The target was an SH3b domain-containing protein from Streptomyces: MRPALRNAVMTTTATAVLLGGLAAVATPASAVGSSACTRNDRNHSVWGPNLEWPNIRTGPGVAYKSKGHLDSAGEFWVECSAVNKHGNRWYYGKSLSSGSYGTKGWVAASWF

The starting antibody Fv, numbered sequentially along each chain, was: VH: QVQLVQSGAEVKKPGSSVKVSCKASGGTSTKYEVHWVRQAPGQGLEWMGEILTFIGETDYNQRFKGRVTITADESTSTAYMELSSLRSEDTAVYYCARKEPEFSTDVMTIWGQGTLVTVSS VL: DIVMTQTPLSLSVTPGQPASISCRSSQSLLDDDGDNYLHWYLQKPGQSPQLLIYEASNRASGVPDRFSGSGSGTDFTLKISRVEAEDVGVYYCMQSDQYPFTFGQGTKLEIK

Backbone model:
């Protein structure tokens, strides 16, 4: 065993306790908030391309429904981001574009 | 006006694979979600999966158990759907579809003409 | 997966008479923002599907006003106030609230 490591555990400890419950927190099929972020991106604006309407999604991936989109060349206020299971970075924040102003959600970072 | 033009009908043997193409023309955007939907003869519609073309991120209906692979070539504005380990139950018309760029919800407003894939032993 | 159930599965209508198609989902399709992620498609004979109604009640561009959608949550209805010969085909409801997207079984509309 690698250093064994236990505490976590109780895992150690406690692990059993610790790790004994695979609490199947229901995997959300619905909106995922900023708590899913793994990187603080220091609040800033990014701007989408002309003649594209990036989806604002309920979670960090194409498997999450779209709740709106940025306007062409629309502004998105980035707060934080995550890298999803496909290895793609998604920004969490809110739209500052007029057609969806104030809409919070996730936009693929590659748009910017 | 965007059009989706799919590859032609195919006849396949069980256990083989098929790859259907979907080429977009008439628009300037190469960055969009492409959905694949199939319809067995006399049956309803079944969503298979999607791709966001320029980053290649996909989502698949788990009903297909990893037999479906969706890819895209942004330089040719073409998306592909490959279905492997074909069975007779996979005989269907396969559609590609997308939303119009300005549409706000995930609905399929632009559809390809469909590609009949026949799997016969 | 969200199961979509349509009734009736077949409908034969005298031209000029109304028609009504019901769709029920196994889970609510109403989101936090008050939108219903339920859509109606028509597939005319030999054609690809075409969007009729999105988000329960909004007619897609070019759809005649004799088509209307209503309902919320789990129960939705498509109505045709006066059926015309060009309305023949199969009507499908679809939900986009959760992946995978799922369709109802279809309702075949015929003229008698």

Every structure and outcome you will meet here was computed, and none was measured in an experiment.

## Mutant 1

We began with heavy-chain I55E/light-chain Y99W. Ile55 lay against the target's Asn88, while Tyr99 rested on target Ala63 and Tyr64 and hydrogen-bonded to the backbone of Val62.

The pair was predicted to weaken binding severely, so the starting design remained the current lead. No reliable complex emerged. The new charge or the larger ring may have fitted poorly, but we could not tell which.

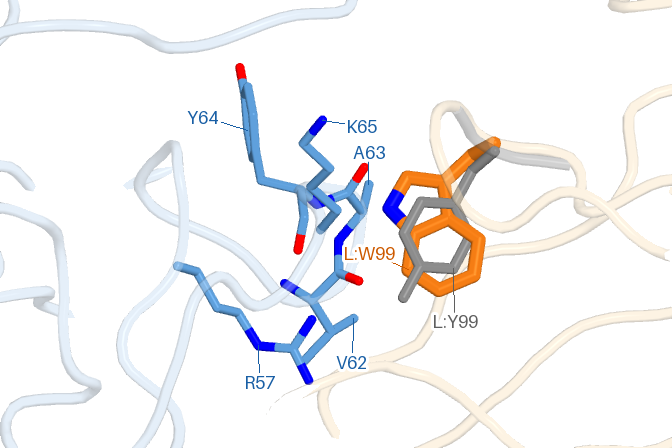
Light-chain Y99W is overlaid on the earlier pose, with the old side chain gray, the new one orange, and target residues, including Val62, Ala63 and Tyr64, blue. Throughout, dashed lines are the polar contacts of just the one model drawn; the discussion ignores those that don't recur across predictions.

## Mutant 2

Next came heavy-chain D106S, in CDR-H3. Asp106 made a salt bridge with target Arg57 and a hydrogen bond to the backbone of target Ser66.

The change hurt predicted binding badly, and the antibody could no longer be placed with confidence. Serine is short and uncharged, so it probably could not stand in for the carboxylate at this basic patch.

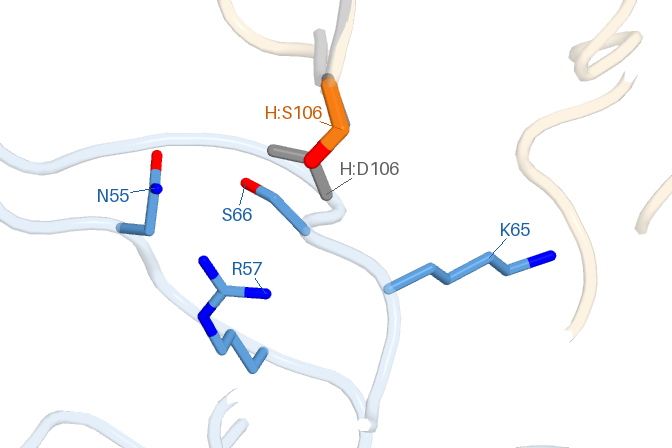
Heavy-chain D106S is overlaid on the earlier pose near target Arg57 and Ser66.

## Mutant 3

Now consider heavy-chain D59S/E102G. Asp59, in CDR-H2, touched target Ala63. Glu102, in CDR-H3, leaned on target Trp53, and its backbone hydrogen-bonded to target His69.

Computed binding came out stronger than for the current lead, and both mutations were carried forward. Ser59 still met Ala63, while Gly102 only grazed Trp53 and His69. The pose shifted: heavy-chain Thr58 lost its backbone bond to target His86, and heavy-chain Asp106 traded its bond to target Ser66 for packing. Less negative charge or a more flexible loop may have helped, though the contacts offered no clear explanation.

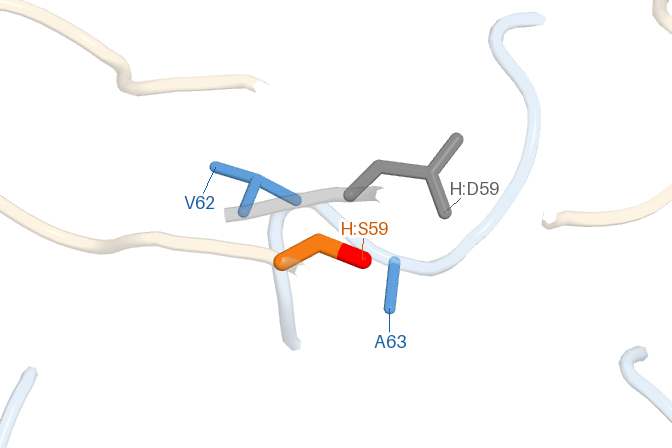
Heavy-chain D59S appears beside target Val62 and Ala63.

## Mutant 4

In heavy-chain K31N/E50L, the original Lys31 lay against target Glu52 and Trp111, while Glu50 only brushed target Arg57 and Val62.

With these installed, the antibody was expected to be a far inferior binder, and its position became uncertain. Asparagine may have lacked lysine's reach and charge beside Glu52, or leucine may have been unwelcome near Arg57.

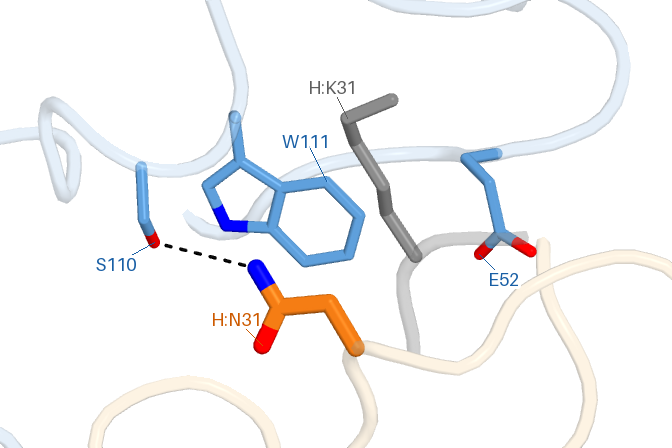
Heavy-chain K31N is shown with target Glu52, Ser110 and Trp111.

## Mutant 5

Light-chain D35N turned an acid into an amide at a CDR-L1 position that had no consistent contact with the target.

D35N improved predicted binding and joined the current lead. Asn35 made no lasting contact either, so the interface did not explain the gain. An indirect effect on loop shape or overall charge was possible.

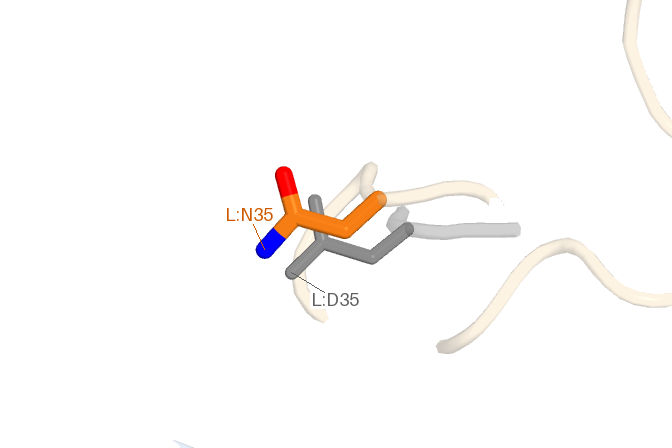
Light-chain D35N is shown with no target residue close enough to draw.

## Mutant 6

Light-chain D97W replaced a CDR-L3 aspartate that formed a salt bridge with target Lys65.

The change did great harm to modelled binding, leaving no trustworthy pose to inspect. Tryptophan cannot form that salt bridge and needs much more room, so lost charge pairing and crowding were both plausible causes.

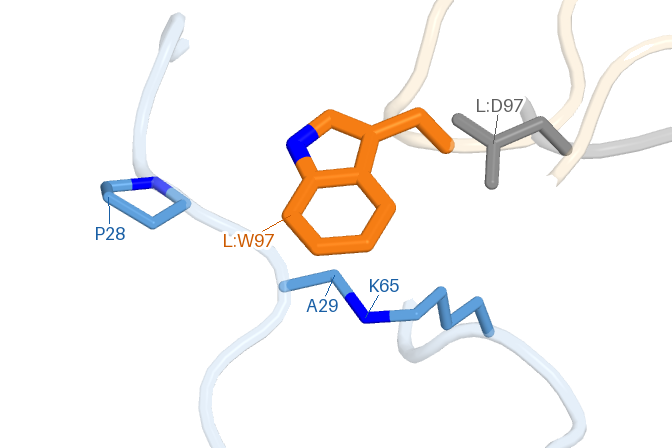
Light-chain D97W appears with target Pro28, Ala29 and Lys65.

## Mutant 7

Light-chain D31F/Y37H altered CDR-L1 around the same target lysine. Asp31 and Tyr37 both pressed against Lys65, and Asp31 also paired with its charge.

Predicted binding came out far weaker than for the current lead. Phe31 touched the target's Thr58 and Lys65 but offered no salt bridge, and His37 scarcely reached the lysine. Heavy-chain Glu57 also stopped packing against target Trp90. A looser hold on Lys65 seemed the likely cause, although the blame could not be assigned to either mutation.

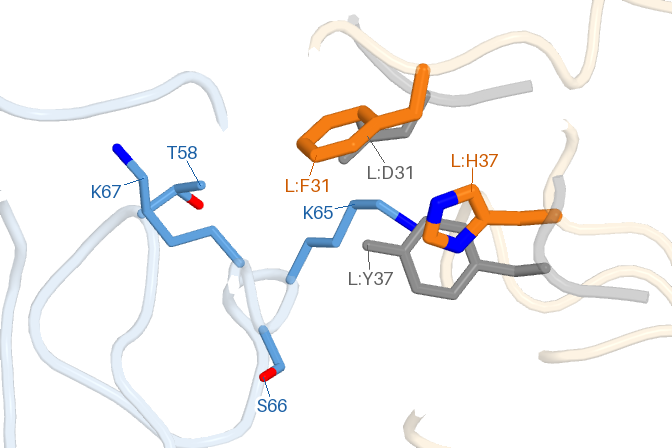
Light-chain D31F/Y37H is shown with target Thr58, Lys65, Ser66 and Lys67.

## Mutant 8

Heavy-chain P101S/light-chain Y99R changed both CDR3 loops. Pro101 sat against target Trp53. Tyr99 by now hydrogen-bonded to target Arg57, while still resting on Ala63 and Tyr64.

With this pair installed, the antibody was predicted to be a superior binder, and it became the current lead. Ser101 stayed on Trp53. Arg99 touched Ala63 and bonded to the backbone of target Val62, despite lying near the like charge of Arg57.

The heavy-chain contacts rearranged too. Glu50 settled against target Val62, Lys99 bonded to target Asn55, and the Ser104 backbone bonded to target Ser66. In exchange, Glu57 lost its packing on target Trp90, Phe103 its backbone bond to target His69, and Asp106 its salt bridge with target Arg57. The new contacts apparently outweighed the losses, but neither mutation could take sole credit.

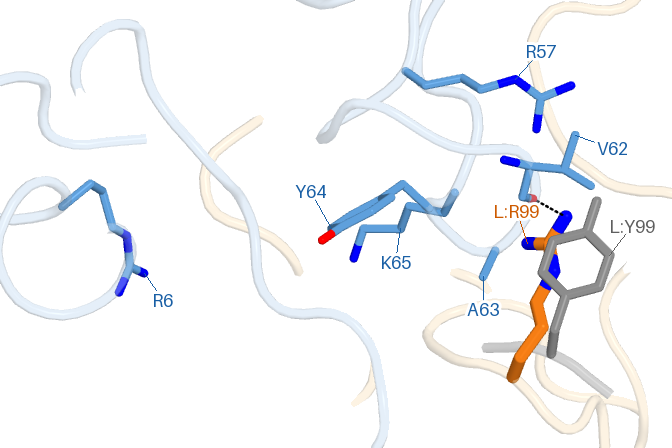
Light-chain Y99R appears among target Arg57, Val62, Ala63 and Tyr64.

## Mutant 9

Heavy-chain S59G/S101L revisited two recently acquired serines, Ser59 on target Ala63 and Ser101 on target Trp53.

The pair weakened computed binding, so both serines stayed. Leu101 still met Trp53, but Gly59 left Ala63 and only skimmed target Val62, against which heavy-chain Glu50 no longer packed. Thinner contact with this target loop may have been the cost, though leucine could have contributed.

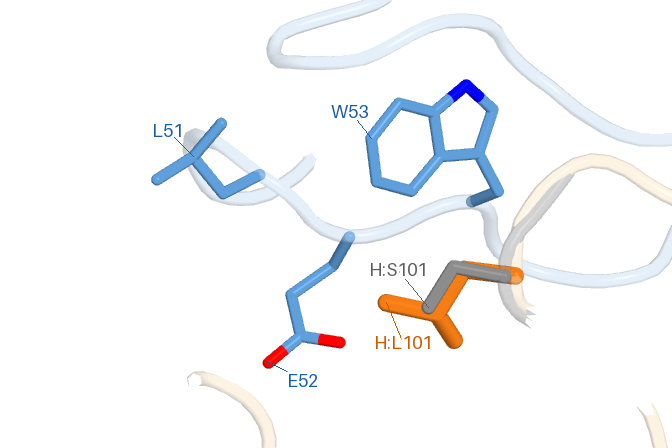
Heavy-chain S101L is shown beside target Leu51, Glu52 and Trp53.

## Mutant 10

Then came heavy-chain T58I/D106F. Thr58 hardly reached target His86, while Asp106 was again hydrogen-bonded to the backbone of target Ser66.

The change hurt predicted binding severely, and no dependable complex was found. A phenylalanine side chain cannot make that bond. Together with D106S, this suggested that position 106 needed aspartate even without its salt bridge, although T58I could not be cleared.

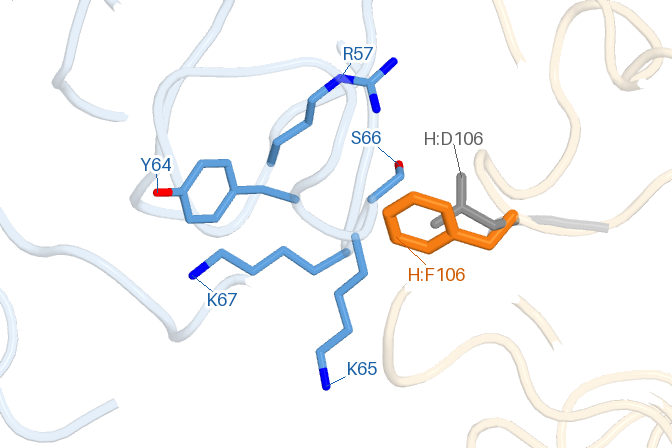
Heavy-chain D106F is overlaid on the earlier pose near target Arg57, Lys65 and Ser66.

## Mutant 11

Heavy-chain E57M took us to CDR-H2. Glu57 lay against target Val62 and His86, and hydrogen-bonded to the Val62 backbone and to target Asn84, Asn88 and Trp90.

Modelled binding came out far weaker than for the current lead, with no convincing pose. Methionine has similar reach but accepts hydrogen bonds poorly, so this cluster of donors probably needed the carboxylate itself.

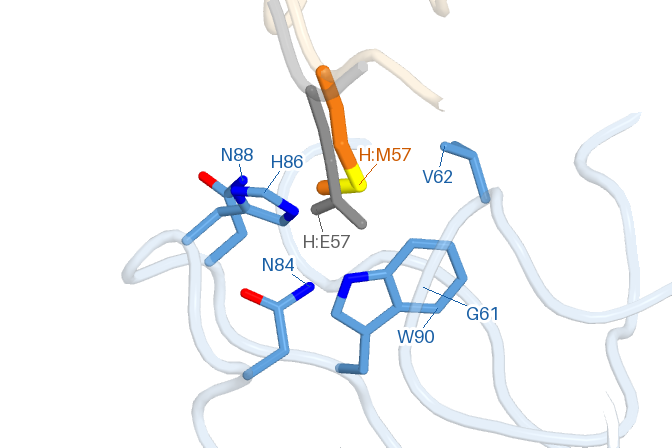
Heavy-chain E57M appears among target Val62, Asn84, His86, Asn88 and Trp90.

## Mutant 12

Heavy-chain K31I/light-chain Y37W changed both CDR1 loops. Lys31 rested on target Glu52 and Trp111, and Tyr37 on target Lys65.

With both installed, the antibody was expected to be a much poorer binder, and it could not be reliably positioned. Each site had featured in an earlier unfavorable pair. Losing the charge near Glu52, crowding Lys65 with a larger ring, or both might have been responsible.

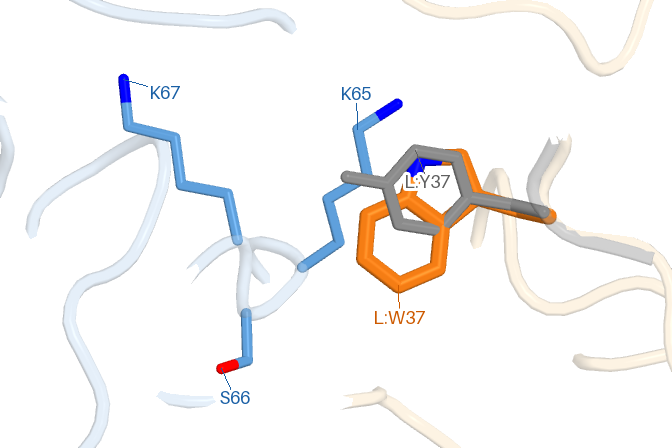
Light-chain Y37W is overlaid on the earlier pose beside target Lys65, Ser66 and Lys67.

## Mutant 13

Heavy-chain E57R/light-chain D32L reversed the charge facing target Val62, Asn84, Asn88 and Trp90, and removed an aspartate with no persistent target contact.

The pair was predicted to weaken binding greatly, and the binding geometry was left unresolved. Arginine would bring a long hydrogen-bond donor into a site already lined with donors. Given the methionine result, E57R was the likelier cause.

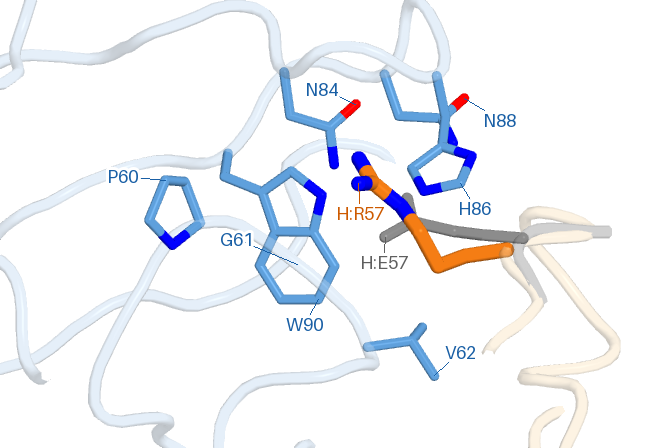
Heavy-chain E57R is overlaid on the earlier pose near target Val62, Asn84, Asn88 and Trp90.

## Mutant 14

Light-chain Y37Q changed only the tyrosine that lay against target Lys65.

The change hurt computed binding. Gln37 made no stable contact, and light-chain Asp31 lost its packing and salt bridge with Lys65. Farther away, heavy-chain Ser104 gained a backbone bond to target Gly68, while heavy-chain Gly102 lost the one it had by then formed to target His69. The tyrosine ring may have held the lysine where Asp31 could reach it.

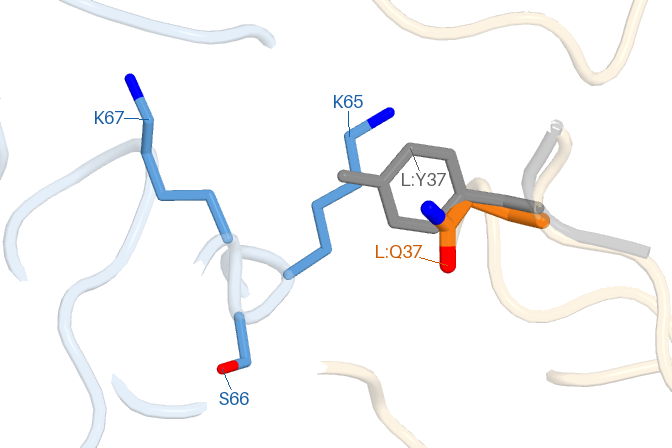
Light-chain Y37Q is shown with target Lys65, Ser66 and Lys67.

## Mutant 15

Heavy-chain S104Y enlarged a CDR-H3 serine that touched target Gly68, hydrogen-bonded to target His69, and used its backbone to bond to target Ser66.

Predicted binding came out about equal to the current lead, which kept its serine. Tyr104 preserved the Ser66 and Gly68 contacts and packed against His69 instead of bonding to it, apparently an even trade.

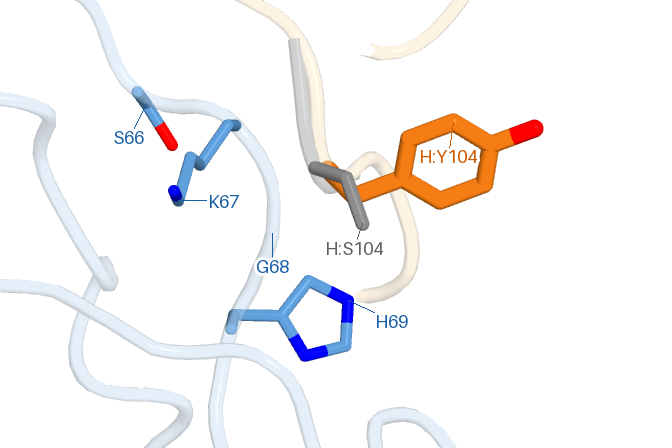
Heavy-chain S104Y appears beside target Ser66, Gly68 and His69.

## Mutant 16

Heavy-chain E57L/G102Y replaced the glutamate bonded to target Val62, Asn84, Asn88 and Trp90, along with the glycine whose backbone bonded to target His69.

With these installed, the antibody was predicted to be a far inferior binder, and no credible pose remained. Leucine's side chain cannot hydrogen-bond, which fitted the other losses at position 57, although tyrosine may also have strained CDR-H3.

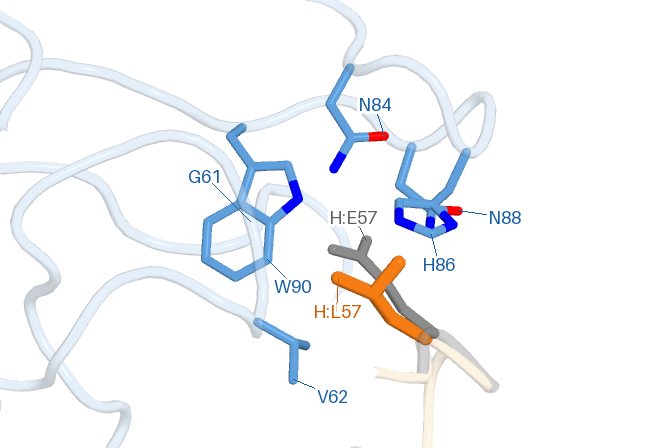
Heavy-chain E57L is overlaid on the earlier pose among target Val62, Asn84, Asn88 and Trp90.

## Mutant 17

Heavy-chain S29N lengthened a CDR-H1 side chain that hydrogen-bonded to target Glu52.

S29N had essentially no effect on predicted binding and was not kept. Asn29 only brushed target Leu51, Glu52 and Trp53, suggesting that the serine's bond had contributed little.

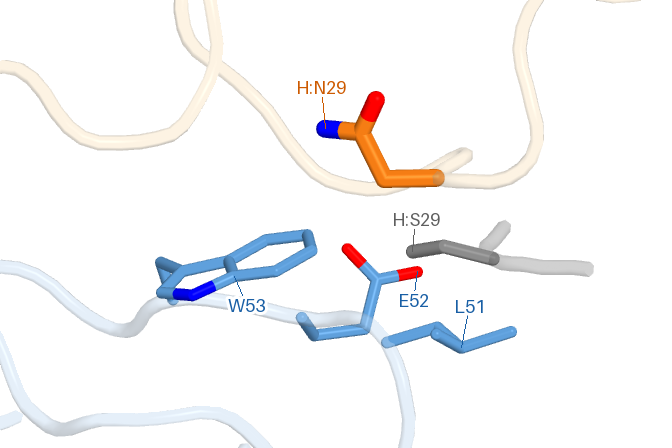
Heavy-chain S29N is shown with target Leu51, Glu52 and Trp53.

## What the predictions favored

The best design overall was mutant 8, carrying heavy-chain D59S/P101S/E102G and light-chain D35N/Y99R. It was predicted to bind far better than the start, with a confidently modelled interface.

Its sequence was: VH: QVQLVQSGAEVKKPGSSVKVSCKASGGTSTKYEVHWVRQAPGQGLEWMGEILTFIGETSYNQRFKGRVTITADESTSTAYMELSSLRSEDTAVYYCARKESGFSTDVMTIWGQGTLVTVSS VL: DIVMTQTPLSLSVTPGQPASISCRSSQSLLDDDGNNYLHWYLQKPGQSPQLLIYEASNRASGVPDRFSGSGSGTDFTLKISRVEAEDVGVYYCMQSDQRPFTFGQGTKLEIK

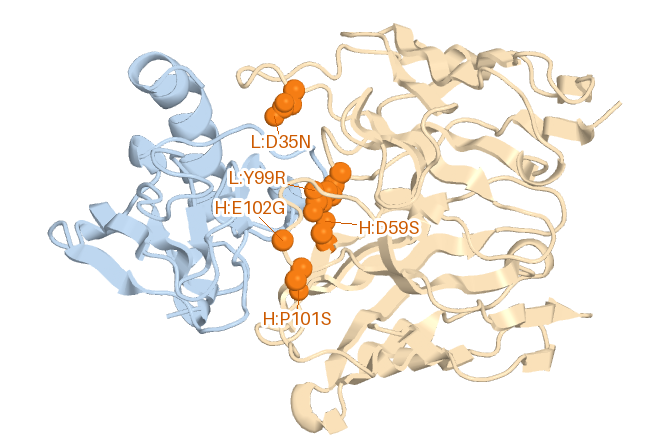
The whole final complex shows the target in pale blue, the antibody in pale orange, and side chains that differ from the start as orange spheres.

So what did this target want? The predictions most consistently favored heavy-chain Glu57, a carboxylate accepting hydrogen bonds from the target's Val62 backbone, Asn84, Asn88 and Trp90. They also favored heavy-chain Asp106 near target Arg57 and Ser66. Around target Lys65, they preferred acids beside a tyrosine ring: light-chain Asp97, Tyr37 and probably Asp31. Heavy-chain Lys31 looked worth keeping against target Glu52 and Trp111, although it was only ever changed in pairs. The hydrophobic heavy-chain Leu52 and Phe54 also lined the interface, but went untested.

The predicted gains came with small residues at heavy-chain 59, 101 and 102, a neutral amide at light-chain 35, and arginine at light-chain 99, and of these only the amide was tested alone. Heavy-chain 29 and 104 each tolerated a larger residue without benefit. What the predictions discouraged was replacing a well-partnered carboxylate, whether with a small, hydrophobic or basic side chain, or disturbing the tyrosine beside Lys65. The acids that could be profitably removed were those whose side chains made no salt bridge or hydrogen bond to the target.